The target was an integrase zinc-binding domain-containing protein from almond (Prunus dulcis), possibly a single domain of it.

Target sequence: MQIDEDPSWQDPIIDYLTNGNLPTDKSEARKVQQKAARYYMLGNKLIRRSYSSFHLTCIKYPQTLEVFCKIHDGECGNHSGGRSLAQKALNIRYFWLTMRHDSAEYVKNCDHCQ

Starting minibinder, 65 residues: QSLKERALTQMNSILKNMPEIQRVMKSDDEEERADVRQEMRDHYDQYRDYLSDSQKAILLEIINQ

Predicted structure:
Amino acid sequence: MQIDEDPSWQDPIIDYLTNGNLPTDKSEARKVQQKAARYYMLGNKLIRRSYSSFHLTCIKYPQTLEVFCKIHDGECGNHSGGRSLAQKALNIRYFWLTMRHDSAEYVKNCDHCQ
Amino acid sequence: QSLKERALTQMNSILKNMPEIQRVMKSDDEEERADVRQEMRDHYDQYRDYLSDSQKAILLEIINQ
């Protein structure tokens, strides 16, 4: 099961950083400006700054699932809860907004992880 | 790089970024506040054996906001 949560969470930030555009709604514009402070563009990639470690490459479905599959296949066995899978994705410098939730759902739907 | 060296490097990065962390924690964006807390908790949990009491207190203060 996969939830294609609005992949556009990146799009307003990219549009703002690249083109200076904001939503017409004042409240949404303020949210985009606040979120954008944590990101920058490196070429065509949206990079999220990390306060404690290396900066993260923002990815979206289906790359998110591909990353989980690669990590899970390399550790296919009998351990690591959903939090561990998301932490491993962070350790290889990937980020997406729902990654901790998606990690928990991925593990929940995979009997091998149990 | 040893776990102790990595713990120090990452803690120094957190301290360097403290003004920005504080700005986020004062914002009305609960998603970003929650993400900051989780990043600090991950650091604390991963490196607790290598952190001084004062470093732990800094992290816990953010986590408990």

The site spanned a target loop bearing Tyr51 and Ser52, its neighbouring strands, and the helices and loops from Arg83 to Arg100. The binder faced it with its first two helices. All structures and outcomes here were computed, and no affinity was measured.

## Design 1: positions 34 and 35

With tyrosine in place of Ala34 and methionine in place of Asp35, predicted affinity rose. Ala34 had made no steady contact, whereas the tyrosine lay against target Leu97. Position 35 exchanged salt bridges to target Arg38, Arg48 and Arg100 for packing against Trp9, Arg48, Phe95 and Leu97. Covering this largely nonpolar patch plausibly helped, although the pose also shifted and neither mutation was tested alone. Both entered the parent sequence, the best design so far.

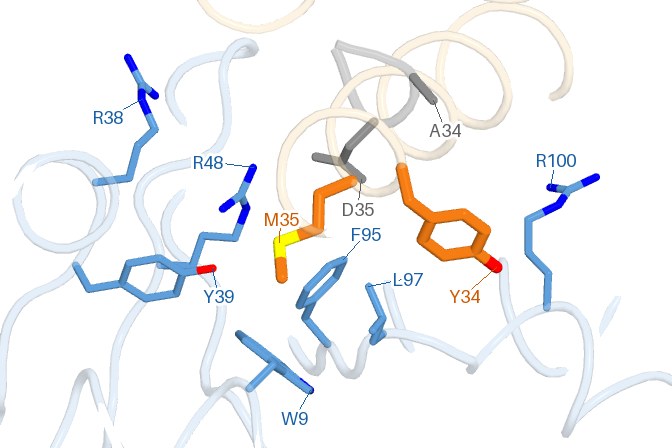
Tyr34 and Met35 near target Trp9, Arg48, Phe95 and Leu97, with old side chains in gray, new ones in orange and target residues in blue. The close-ups each come from a single predicted structure, whose polar contacts are dashed; the text goes by what most predictions agree on, which may be fewer bonds.

## Design 2: positions 10 and 46

Methionine in place of Gln10, with tryptophan in place of Gln46, proved a heavy loss for predicted binding. The glutamines had respectively touched target Ser52 and Phe54 and hydrogen-bonded to target Asn91. The variant could not be placed confidently, leaving the responsible mutation unclear, and both were discarded.

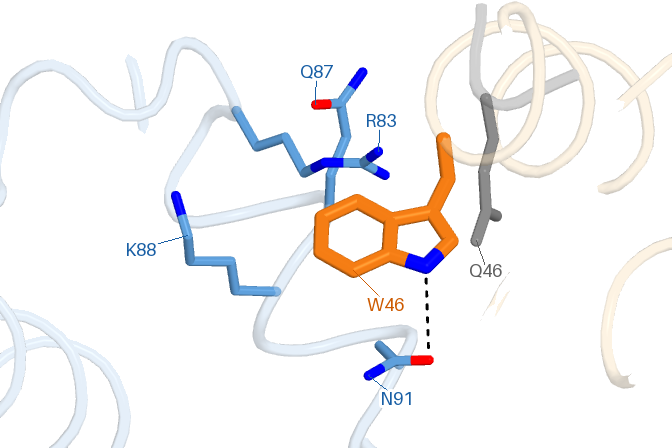
Tryptophan in place of Gln46, with target Arg83, Gln87, Lys88 and Asn91.

## Design 3: position 38

With isoleucine in place of Gln38, modelled affinity came out ahead of the parent's. The glutamine had rested against target Arg100, while the isoleucine met Leu90, probably a better partner for a nonpolar side chain. The pose moved too, bringing binder Tyr34 against target Ala86 and Arg100, so the gain may not have been purely local. Ile38 was retained.

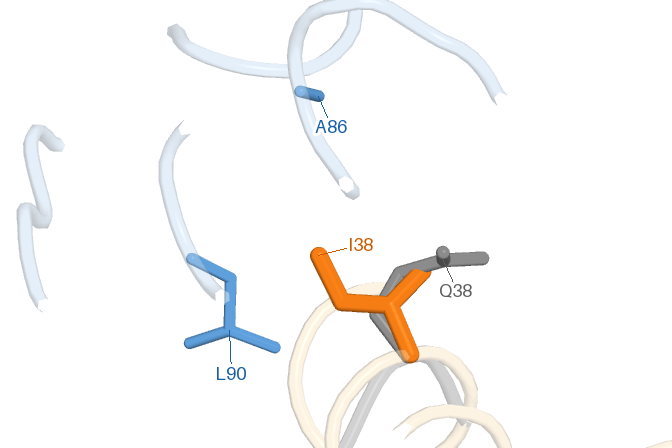
Isoleucine in place of Gln38 near target Ala86 and Leu90, with the old binder superimposed on the new pose.

## Design 4: position 36

The variant with alanine in place of Val36 showed increased predicted affinity. Valine had packed against target Tyr51, which alanine only grazed. Reduced contact did not itself explain the gain, though alanine may have eased crowding or favoured the helix. It was carried forward.

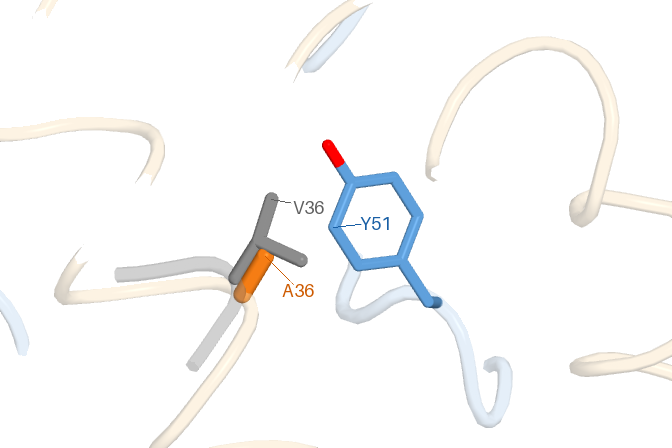
Alanine in place of Val36, beside target Tyr51.

## Design 5: positions 21 and 24

With asparagine in place of Ile21 and phenylalanine in place of Val24, expected affinity fell sharply. Ile21 had lain against target Tyr51, with Val24 at the ring's margin. Lost nonpolar contact or added bulk could explain why no reliable pose emerged. Neither mutation was kept.

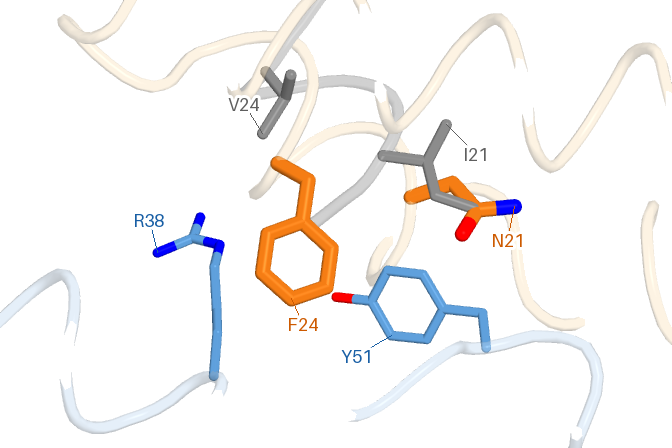
Asn21 and Phe24, with target Arg38 and Tyr51.

## Design 6: position 61

Serine in place of Glu61 was essentially neutral for predicted binding. This position in the binder's third helix made no lasting target contact with either side chain, and the parent sequence stood.

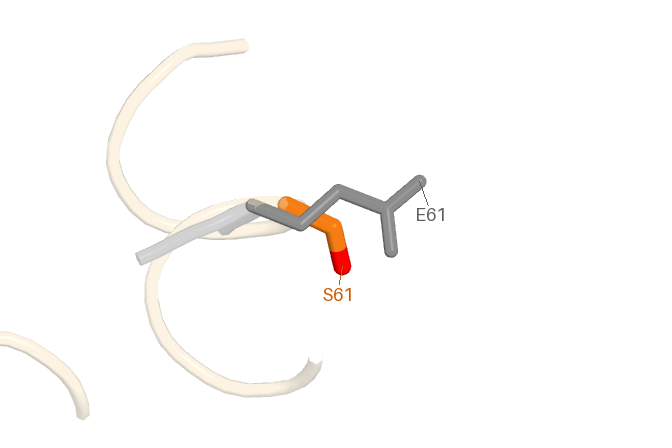
Serine in place of Glu61, with no target residue near enough to draw.

## Design 7: positions 31 and 42

With isoleucine in place of Glu31 and serine in place of Asp42, computed affinity surpassed the parent's. Position 31 traded a salt bridge with target Arg100 for packing against Leu97. Position 42 lost its salt bridge to target Arg93 but still hydrogen-bonded to Asn91. Exposed salt bridges often contribute little, so nonpolar contact may have outweighed them, though the two effects were not separated. Both mutations joined the parent sequence.

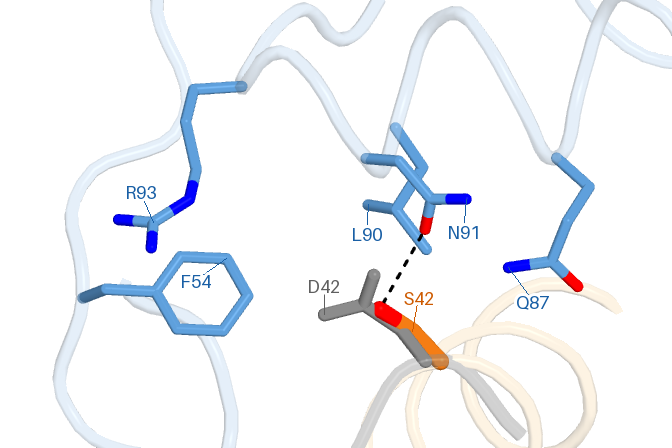
Serine in place of Asp42, with target Gln87, Leu90, Asn91 and Arg93.

## Design 8: positions 37 and 39

Valine in place of both Arg37 and Glu39 greatly decreased predicted affinity. Arg37 had sat near the like-charged target Arg100. Glu39 had formed a salt bridge with target Arg38, hydrogen-bonded to the Tyr51 backbone, and packed against Ser50, Tyr51 and Leu90. Valine could supply neither polar bond, a possible reason that the model found no dependable pose. The pair was rejected.

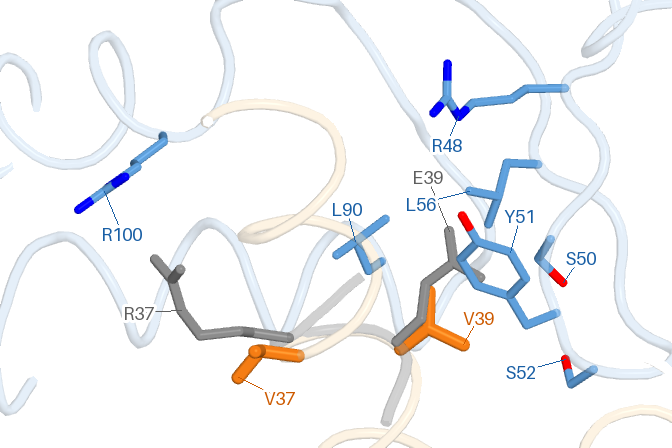
Val37 and Val39, with target Ser50, Tyr51, Leu90 and Arg100.

## Design 9: position 39

With arginine in place of Glu39, modelled affinity dropped steeply, and the binder's placement became uncertain. This lone mutation removed the partner of target Arg38 and introduced a like charge, suggesting that the glutamate's interactions anchored the interface. Glu39 stayed.

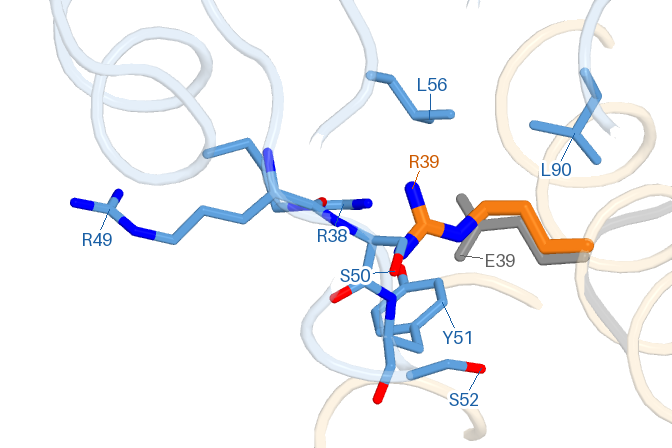
Arginine in place of Glu39 near target Arg38 and Tyr51, with the variant superimposed on the earlier pose.

## Design 10: position 14

Tryptophan in place of Ile14 was a major setback for predicted binding. Isoleucine had fitted against target Ser52, where the much larger indole ring may have lacked room. No trustworthy pose resulted, and the mutation was dropped.

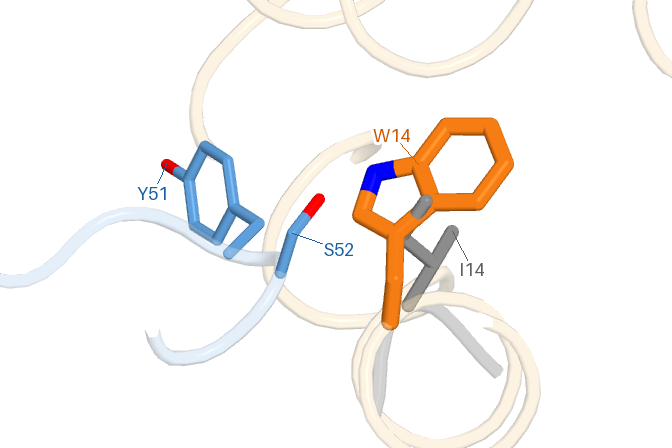
Tryptophan in place of Ile14 near target Tyr51 and Ser52, with the variant superimposed on the earlier pose.

## Design 11: position 45

With tyrosine in place of Asp45, expected affinity came out about even with the parent's. A salt bridge to target Arg83 gave way to a glancing contact, implying that this charge pair was dispensable. The parent sequence was unchanged.

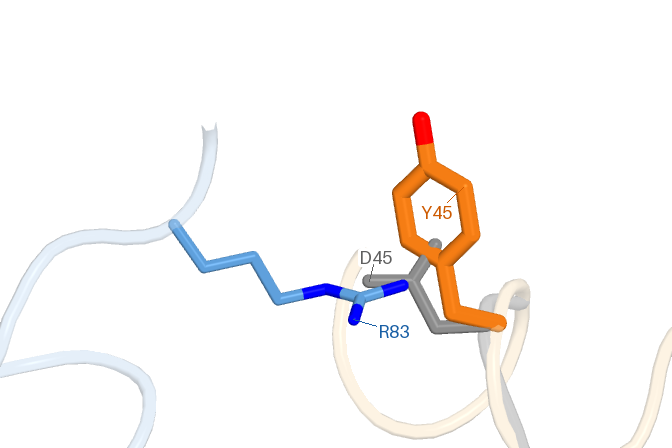
Tyrosine in place of Asp45, beside target Arg83.

## Design 12: positions 31 and 40

The variant with tyrosine in place of Ile31 and glutamine in place of Met40 showed greatly decreased predicted affinity. The tyrosine kept contact with target Leu97, reached Phe95, and hydrogen-bonded to the backbone of Trp96 and Leu97. Gln40, however, scarcely reached target Tyr51, against which methionine had packed. That loss may have outweighed the additions, but the tyrosine could also have been at fault. Neither was adopted.

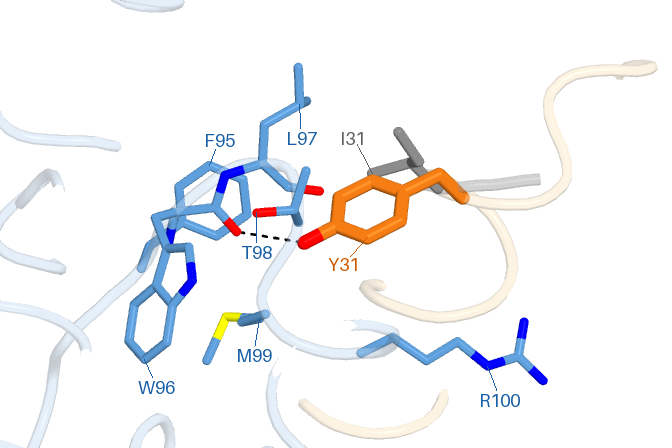
Tyrosine in place of Ile31, with target Phe95, Trp96 and Leu97.

## Design 13: position 10

With tyrosine in place of Gln10, computed affinity fell far below the parent's, and no convincing pose remained. Glutamine had packed against target Ser52. As with the earlier methionine, a less polar replacement may have suited this spot poorly, although only tyrosine was tested alone. Gln10 was kept.

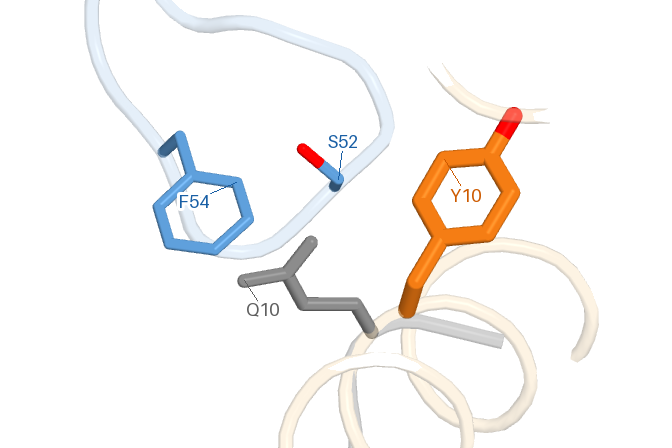
Tyrosine in place of Gln10, with target Ser52 and Phe54.

## Design 14: positions 13 and 31

Glutamate in place of Ser13, with valine in place of Ile31, made little difference to predicted binding. Glu13 lost serine's hydrogen bond to the target Tyr51 backbone but still touched Ser52 and bonded to Ser53. Val31 preserved the packing on target Leu97. With most contacts conserved and no clear gain, the parent sequence remained.

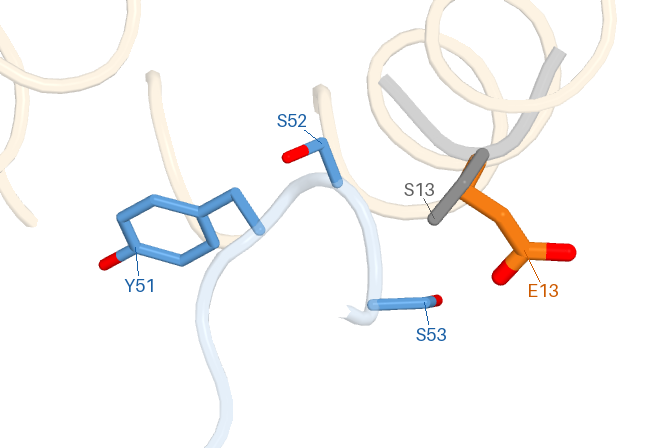
Glutamate in place of Ser13, with target Tyr51, Ser52 and Ser53.

## Design 15: positions 32 and 41

With lysine in place of Glu32 and asparagine in place of Arg41, modelled affinity came out far behind the parent's. Glu32 had paired with target Arg38 and Arg48, which lysine would probably repel. Arg41 had packed against target Gln87 and, despite their like charges, Arg83. Either mutation could have left the pose unresolved, and both were set aside.

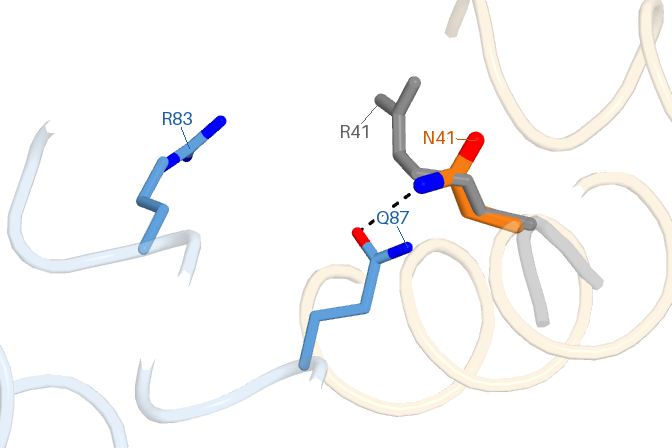
Asparagine in place of Arg41, with target Arg83 and Gln87.

## Design 16: positions 17 and 39

Arginine in place of Asn17, with methionine in place of Glu39, decreased predicted affinity severely. Both original residues had packed against target Tyr51 and hydrogen-bonded to its backbone, and Glu39 had also paired with target Arg38. The lack of a credible pose again fitted a need for glutamate at 39, although Arg17 may have contributed. The pair was discarded.

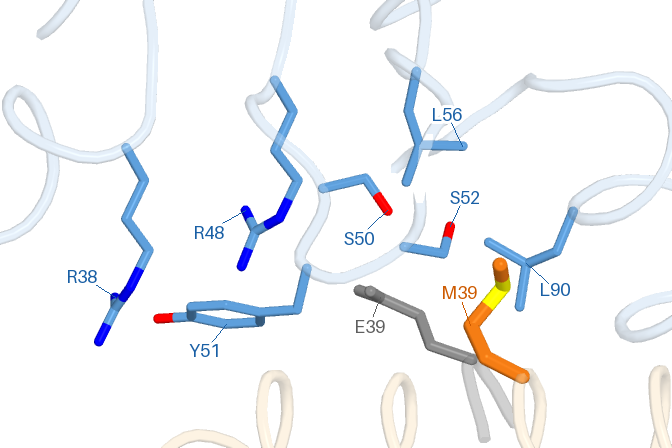
Methionine in place of Glu39, with target Arg38, Ser50, Tyr51 and Leu90.

## What the predictions favoured

Design 7 was the best overall, with a confidently modelled interface and predicted binding far better than at the start. It carried Ile31, Tyr34, Met35, Ala36, Ile38 and Ser42, all in the second helix.

Final sequence: QSLKERALTQMNSILKNMPEIQRVMKSDDEIERYMARIEMRSHYDQYRDYLSDSQKAILLEIINQ

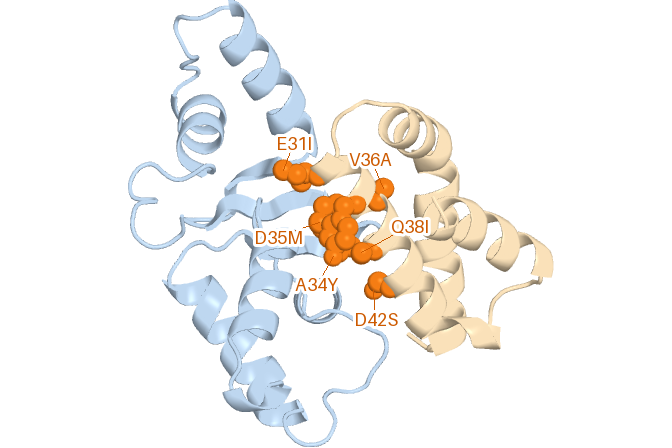
The final complex, with the target in pale blue, the binder in pale orange and side chains that differ from the start as orange spheres.

The predictions favoured nonpolar packing along one part of the site: isoleucine or valine at binder position 31 against target Leu97, Tyr34 against Arg100, Met35 against Phe95 and Met99, and Ile38 against Leu90. Small residues suited binder positions 36 and 42, with Ser42 bonding to target Asn91.

Elsewhere they favoured preserving the original chemistry. Binder Glu39 and, less certainly, Glu32 supplied acidic partners for target Arg38 and, in Glu32's case, Arg48. Binder Gln10 and Ile14 fitted against target Ser52, while binder Asn17, Ile21 and Met40 surrounded Tyr51, though these three were only mutated alongside other positions. The changes to avoid were replacing Glu39, adding aromatic bulk at 10 or 14 and, on weaker evidence, reversing the charge at 32 or making 21 or 40 polar.